# Fitting a minibinder to a DUF2849 protein

The target, a DUF2849 domain-containing protein from Alphaproteobacteria: MKILTANRLTDGEAVWFSTDHRWIESIEGSEIAADKAAEERLEAIGKAALDNNQVVDVNLIDIQLVDGEIRPLRLREQIRAAGPSNRTDLGKQARPEVSRAA

The starting minibinder, 77 residues long: SLDKLSKIDLKKIFALAKFFELFYPEKFKPFMERRGNLSVEEVIEMLKLMIKYQEEGPIVSESTGNFLKEKLKILEQ

Co-folded model of the target and the binder:
């Protein structure tokens, strides 16, 4: 399974492409590609966003579901999704789409 | 000399530097704090650091790494 991620051009923030077809700041709610056709659609969306100067460094990354939550297979992407352990701001943690409120 | 790069390319460079700051805060925070006031030499230094760390352990895609190298070459001409 794969999801689409990039960095937003305006502020460099890590973003993920959502099921609502928006670039969001949480990995939760990402559109999951489970087959080749879905992967190709996400790749095309990423290319269009890159060409339209919305994002930089577009990647289709491998993920798994752990207790229904998206977890990237690569450590680098897990760090991006959780924010760095040395960060003290509450930005991503305070977002409404974080499952802690559910 | 920063005029050799388009405004969009400069925005891309700083967006990427913000991402590298996530992994190397001590190295990139000084550049990010002075964004908009960096000399061409300071932008060259920042690009060199990003390329160095990308080669030591890739943080961005290969094509994004190549973009950084291309822009460094332009500034060093």
């Amino acid at each position: 399974m794969k999801i689409l991620t990039a960095n937003r051009l305006t502020d460099g923030e890590a973003v993920w492409f959502s099921t609502d077809h928006r670039w969001i700041e949480s990995i939760e709610g990402s559109e999951i590609a489970a087959d080749k056709a879905a992967e190709e659609r996400l790749e095309a969306i990423g290319k269009a966003a890159l060409d339209n100067n919305q994002v930089v460094d577009v990647n289709l990354i491998d993920i798994q579901l752990v207790d229904g939550e998206i977890r990237p297979l690569r450590l680098r992407e897990q760090i991006r999704a959780a924010g760095p352990s040395n960060r003290t701001d509450l930005g991503k943690q305070a977002r409404p789409e974080v499952s802690r409120a559910a | 000399s920063l005029d050799k790069l388009s405004k969009i390319d400069l925005k891309k460079i700083f967006a990427l530097a913000k991402f590298f700051e996530l992994f190397y805060p001590e190295k990139f925070k000084p550049f990010m704090e002075r964004r908009g006031n960096l000399s061409v030499e300071e932008v060259i230094e920042m690009l060199k650091l990003m390329i160095k760390y990308q080669e030591e352990g890739p943080i961005v895609s290969e094509s994004t790494g190549n973009f950084l190298k291309e822009k460094l070459k332009i500034l060093e001409q």

The site mixes hydrophobic target residues (L9, V56, I79 and P84) with polar and charged ones (N7, E13, N53, D57, R76 and R80). The binder lays helix 1 across this surface, using residues from I8 to F23, while a loop and the start of helix 4 meet the target's D57 and R76. All structures and binding effects described here come from computation, with no experimental measurement behind them.

## Helix 1 and the contact loop

Round 1 makes the edits F19E and K71Q, and computed binding goes up sharply. In helix 1, binder F19 rests against the target's N7 and R80. Glutamate keeps that contact while adding a hydrogen bond to N7 and salt bridges to target R76 and R80. Nearby, binder K18 pairs with target E13, and binder F23 reaches R80.

An acid plausibly suits this arginine-rich spot better than an aromatic ring. Binder position 71 makes no lasting contact in either form, so F19E is the likelier cause, though it is not tested alone. Both edits enter the working design.

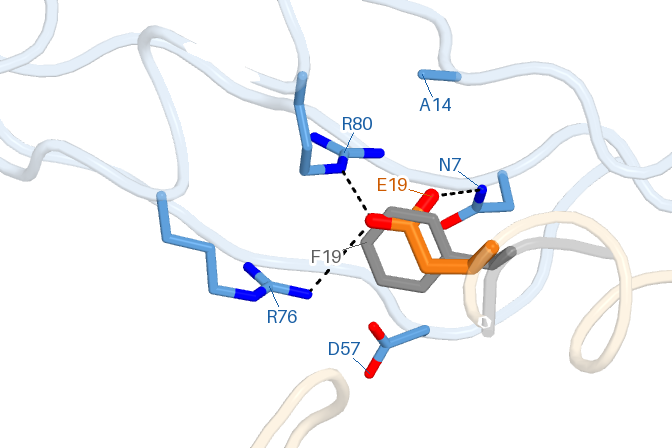
F19E near target N7, D57, R76 and R80, with the old side chain in gray, the new one in orange and target residues in blue. These views use one predicted model apiece and draw its polar contacts as dashes; a bond that most other predictions lack is treated as absent in the text.

Round 2 tries R35D and V60F. Computed binding drops steeply. Phenylalanine touches target D57 as valine did, but binder T64 loses its snug fit against D57, as does binder E19 against target N7. The ring may be too bulky for this loop, although the charge reversal at binder position 35, away from the interface, could also matter. Neither edit is kept.

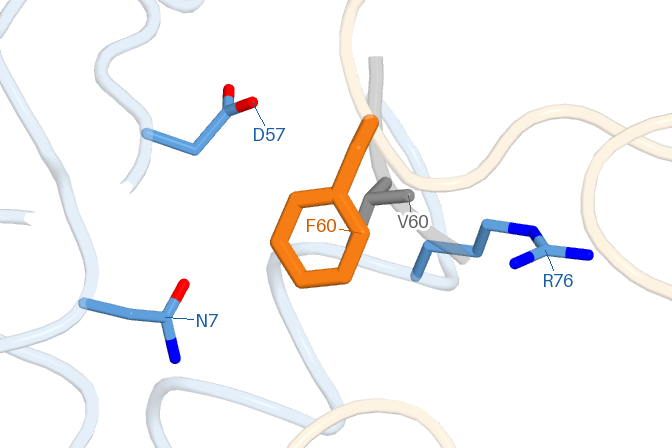
V60F with target N7, D57 and R76.

With K18R and T64V in round 3, computed binding goes down, and the pair is set aside. Arginine preserves lysine's contact with target G12 and its salt bridge to E13. Valine is about the size of threonine but has no hydroxyl, so the hydrogen bond to target D57 disappears, a plausible cost. Binder E19 also sits less closely against target N7.

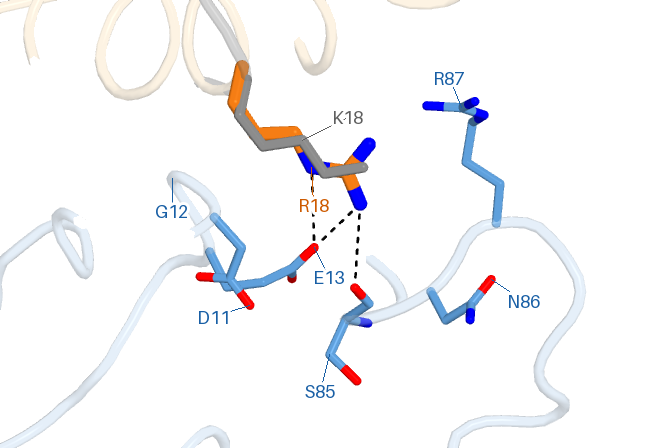
K18R among target D11, G12, E13 and residues S85 to R87.

## Along the face of helix 1

Round 4 combines K18R with L22A, and computed binding falls far below that of the working design. Arginine again holds lysine's contacts. Binder L22, however, lies against target R80, G83 and P84, and alanine keeps none of this. The binder settles differently, and its F23 loses R80. The missing leucine bulk is the likely problem, and both edits are dropped.

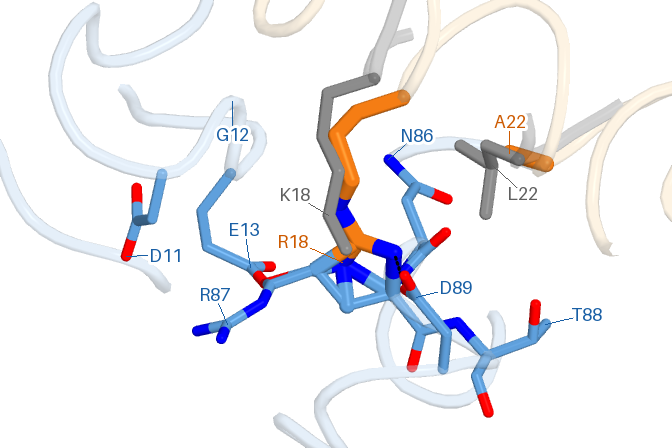
K18R and L22A, with target D11 to E13 and N86 to D89.

Round 5 brings K12A and L16N. Computed binding goes down a long way, so the working design stands. Both original side chains lean on target V56. Alanine only grazes V56 and L9, while asparagine still reaches V56 but puts a polar amide against a hydrophobic surface. Binder E19 also loses its close fit with target N7. Poorer cover for V56 may explain the result.

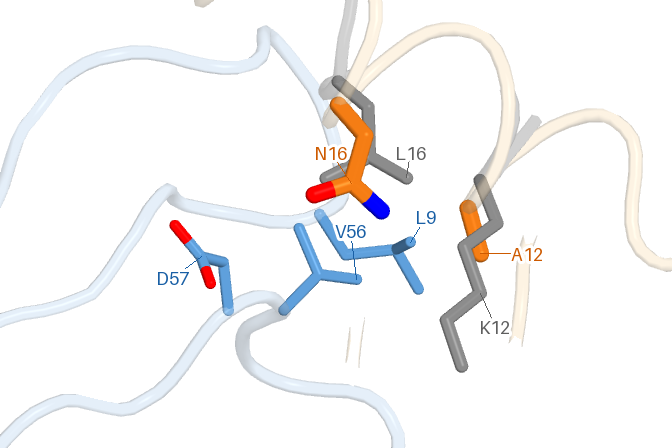
K12A and L16N beside target L9, V56 and D57.

In round 6, K18R and R35A send computed binding down. This time arginine stays against target G12 but trades the E13 salt bridge for a hydrogen bond to the backbone of target D11. Binder position 35 has no regular contact before or after. The trade may be unfavorable, or R35 may matter within the binder itself. Neither edit is carried forward.

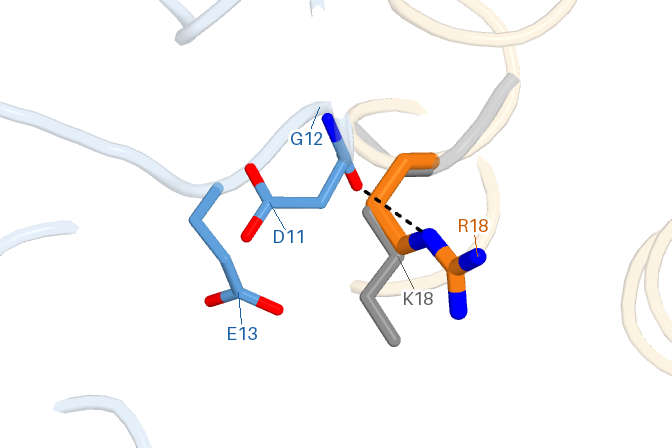
K18R next to target D11, G12 and E13.

Round 7 tests L16T and L22I, and the result is a large fall in computed binding. Threonine gives up leucine's contact with target V56. Isoleucine keeps target R80 but misses G83 and P84. Both new residues branch close to the backbone, which probably makes them poor substitutes for leucine's reach from a helix. The working design keeps its leucines.

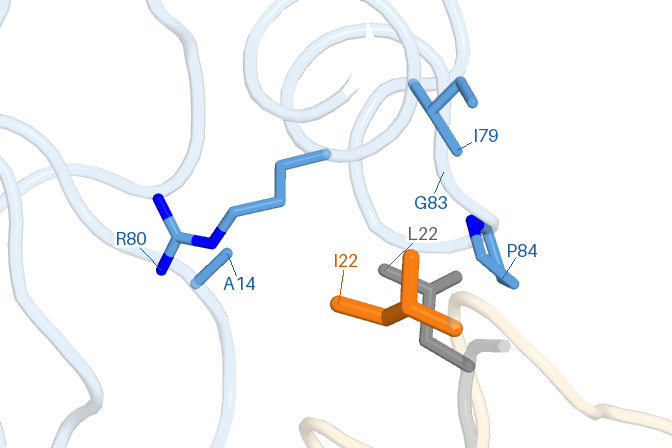
L22I with target I79, R80, G83 and P84.

The edits in round 8 are F23W and I59D. Computed binding plunges, and both are discarded. Beforehand, binder F23 nestles against target R76, I79 and R80, and binder I59 makes a backbone hydrogen bond to R76. The variant cannot be placed reliably on the target, so there are no new contacts to explain the loss.

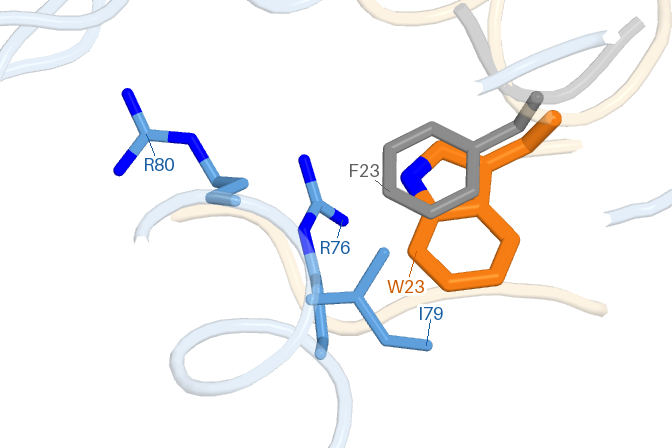
F23W alongside target R76, I79 and R80.

## Outlying positions and the contact loop

Round 9 introduces D3G and V40K, and computed binding goes up. Neither binder position, one in the opening loop and the other in helix 3, engages the target consistently before or after. Binder I8 does gain contact with target L9 and N53, perhaps through a subtle change in how helix 1 sits. The contacts do not show which edit is responsible. Both join the working design.

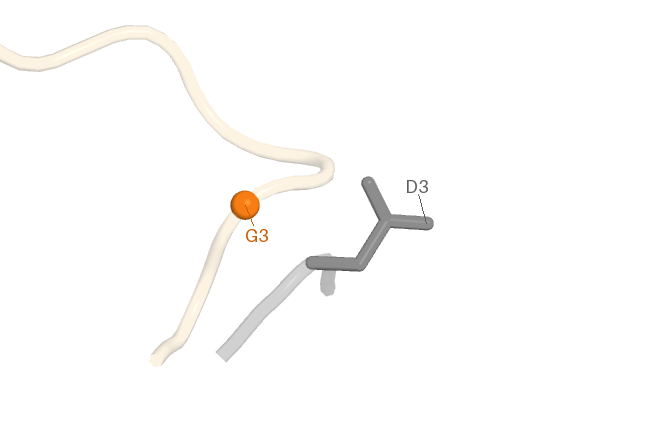
D3G, with no target residue near enough to be drawn.

Round 10 pairs I59L with V60E. Computed binding goes down heavily, and the pair is rejected. Leucine makes fuller contact with target R76, but glutamate abandons valine's place against target D57 and only brushes R76. Repulsion between the acids is a reasonable guess. As the binder moves, its P58 loses a backbone hydrogen bond to R76, and its E19 and L22 loosen from target N7 and R80, respectively.

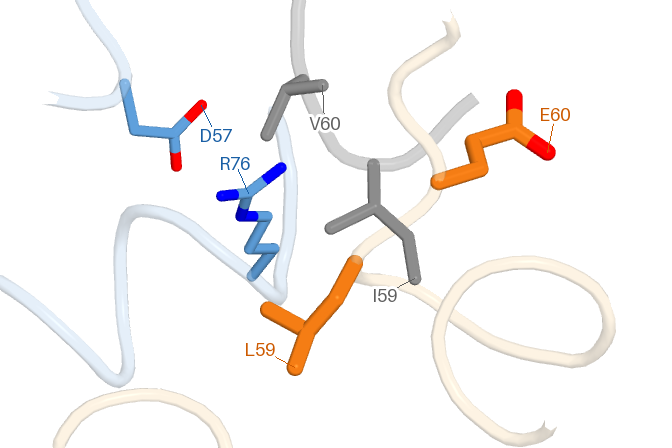
I59L and V60E near target D57 and R76.

## Facing the target's R76 and R80

Under L22I and F23Q in round 11, computed binding declines. Isoleucine only skims target I79, R80 and P84, whereas leucine sits firmly against R80 and P84. Glutamine retains target R76 and I79 and adds a hydrogen bond to R76's backbone, but lets go of R80. Farther along, binder I8 loses target L9 and N53, and binder K12 loses L9. The new bond apparently cannot repay the lost contact, and the working design is unchanged.

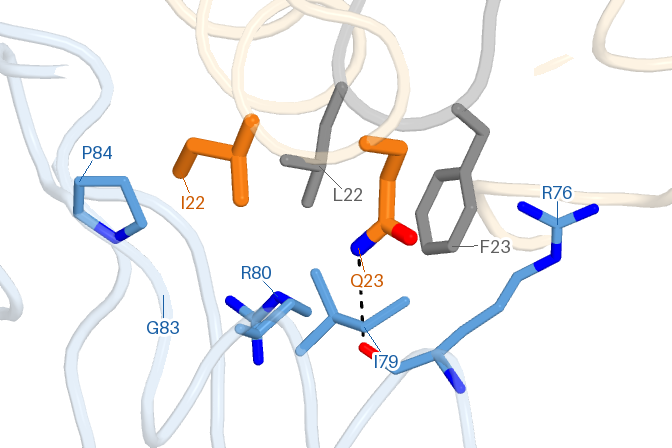
L22I and F23Q with target R76, I79, R80, G83 and P84.

Round 12 makes E19R and F23Y, and computed binding falls sharply. Arginine finds salt bridges with target D57 and E77, but forfeits the hydrogen bond to N7 and puts a positive charge beside target R80, glutamate's former partner. Tyrosine, like glutamine before it, bonds to the backbone of target R76 and loses R80. Charge repulsion is a likely contributor, though tyrosine may share the blame. Neither edit stays.

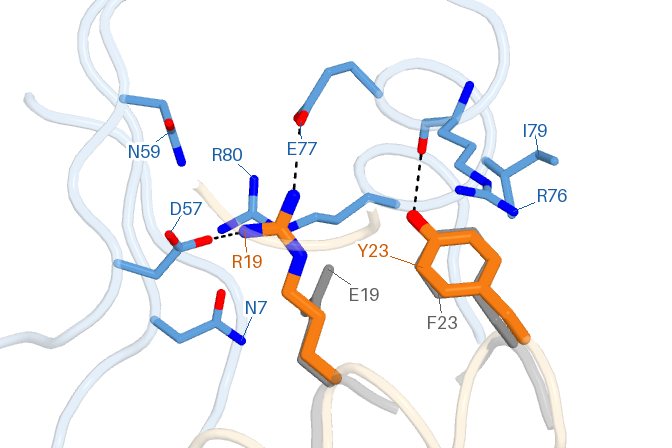
E19R and F23Y amid target N7, D57, R76, E77, I79 and R80.

## Around the target's D57, V56 and L9

Round 13 tries I59L with T64V. Computed binding goes down, so both are left behind. Leucine turns a faint touch on target R76 into solid contact and a backbone hydrogen bond. Valine remains against target D57 but cannot hydrogen-bond to it. This echoes round 3 with a different partner edit, suggesting that the threonine hydroxyl is useful.

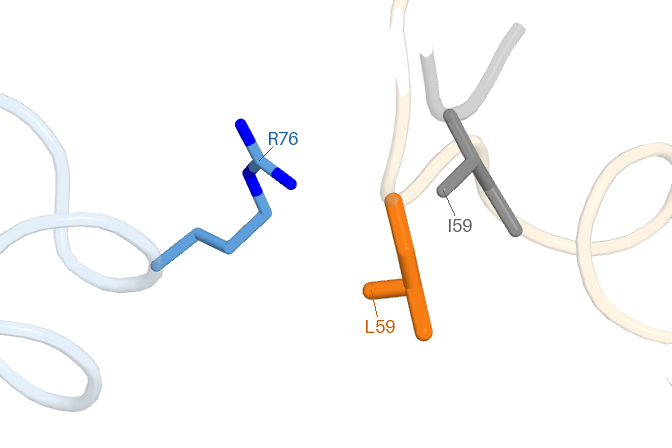
I59L beside target R76.

A15N and V60Y, in round 14, take computed binding far down. In the working design, binder A15 sits against target L9 and binder V60 against target D57. Both replacements are larger and more polar, so crowding is conceivable, but the variant's position on the target is too uncertain to tell. The edits are not adopted.

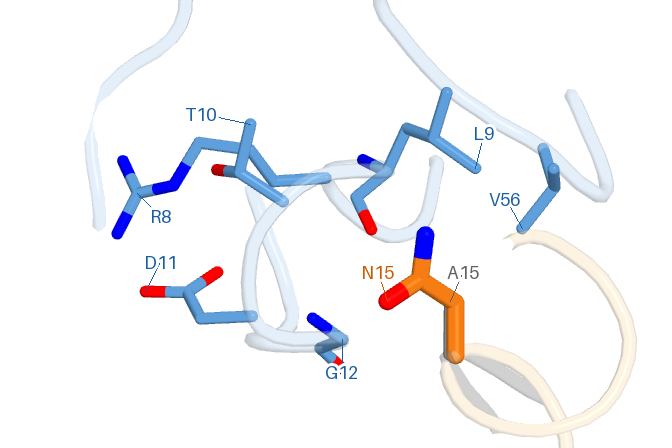
A15N, with the variant overlaid on the earlier design's pose, near target R8 to G12 and V56.

Round 15 combines A15R and I59L, and computed binding drops by a wide margin. Arginine spreads beyond alanine's contact with target L9 to D11 and G12, and hydrogen-bonds to the backbone of L9 and T10. Binder L59 meets target R76 and binder L22 gains target I79, while binder E19 fits less closely against target N7. These mostly added contacts do not explain the drop, though burying a large charged group could be costly. The working design stays as it is.

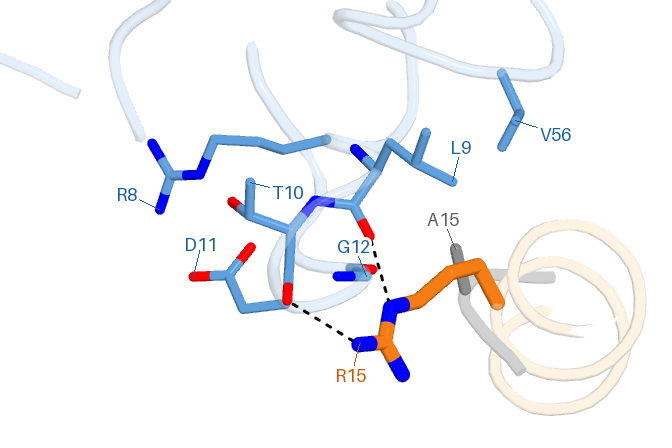
A15R with target L9, T10, D11 and G12.

For round 16 the edits are K11R and V60P. Computed binding goes down steeply, and neither is retained. Arginine hardly reaches target L9, where lysine rested, and proline contacts target N59 in place of D57. The binder repositions: its L16 gains D57 and its E19 pairs with target R76, but its S61 loses a backbone hydrogen bond to D57 and its T64 sits less snugly there. Proline's rigid backbone may distort the loop.

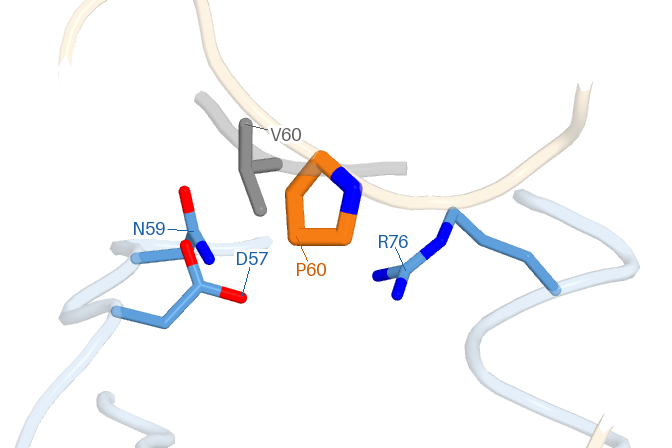
V60P near target D57, N59 and R76.

Round 17 tests K12N and G57W, which lower computed binding. Asparagine keeps lysine's contacts with target L9 and V56, and tryptophan, like the binder glycine it replaces, only glances off target R76. Binder I8 slips from L9, but the contacts otherwise offer little explanation. Both edits are dropped.

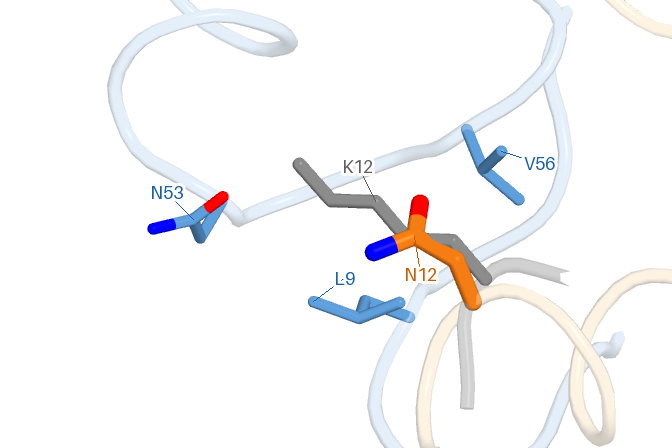
K12N beside target L9, N53 and V56.

Round 18 makes L16R and K18M. Computed binding falls a long way, and the working design is kept. No dependable arrangement of the complex emerges, so any reason is tentative. Arginine would put a charge where leucine covers target V56, and methionine cannot reproduce lysine's salt bridge with target E13.

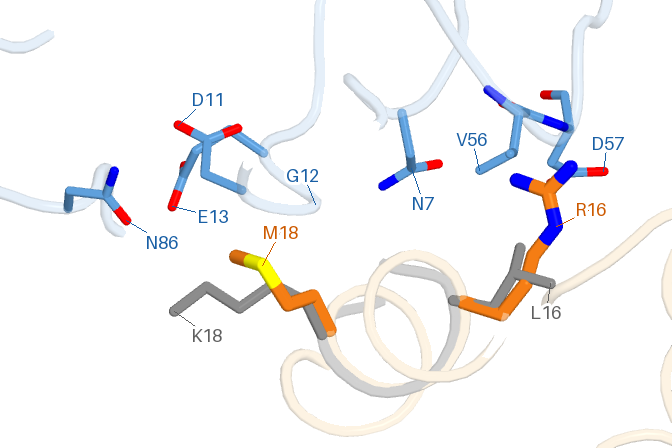
L16R and K18M, with the variant overlaid on the earlier design's pose, near target G12, E13, V56 and D57.

## The whole interface

The best design carries F19E and K71Q from round 1, plus D3G and V40K from round 9. Its computed binding is far above that of the start, and its interface is predicted with confidence.

Its sequence: SLGKLSKIDLKKIFALAKEFELFYPEKFKPFMERRGNLSKEEVIEMLKLMIKYQEEGPIVSESTGNFLKEQLKILEQ

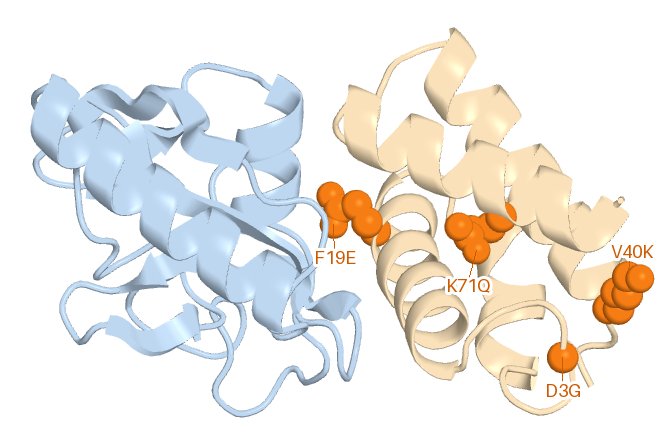
The final complex, with the target in pale blue, the binder in pale orange and side chains that differ from the start as orange spheres.

The predictions favor a helix that matches both the charged and the hydrophobic parts of this site. Binder E19 supplies an acid for target R80 and N7, and binder K18 a base for target E13. The binder's I8, K11, K12, small A15 and L16 cover the target's L9 and V56, while its L22 and F23 provide hydrophobic bulk from target R76 to P84. Around target D57, the favored binder set is a compact V60 with hydrogen-bonding S61 and T64, while the backbone of nearby P58 holds target R76.

Because the edits come in pairs, lessons about single positions remain inferences. On the binder, the predictions argue against a positive charge at 19, larger residues at 15, polar ones at 16, shorter or differently branched ones at 22, and replacing the phenylalanine at 23. They also disfavor an aromatic, acid or proline at 60 and losing the hydroxyl at 64. Above all, they favor keeping the close hydrophobic fit and matched charges over trading them for extra hydrogen bonds.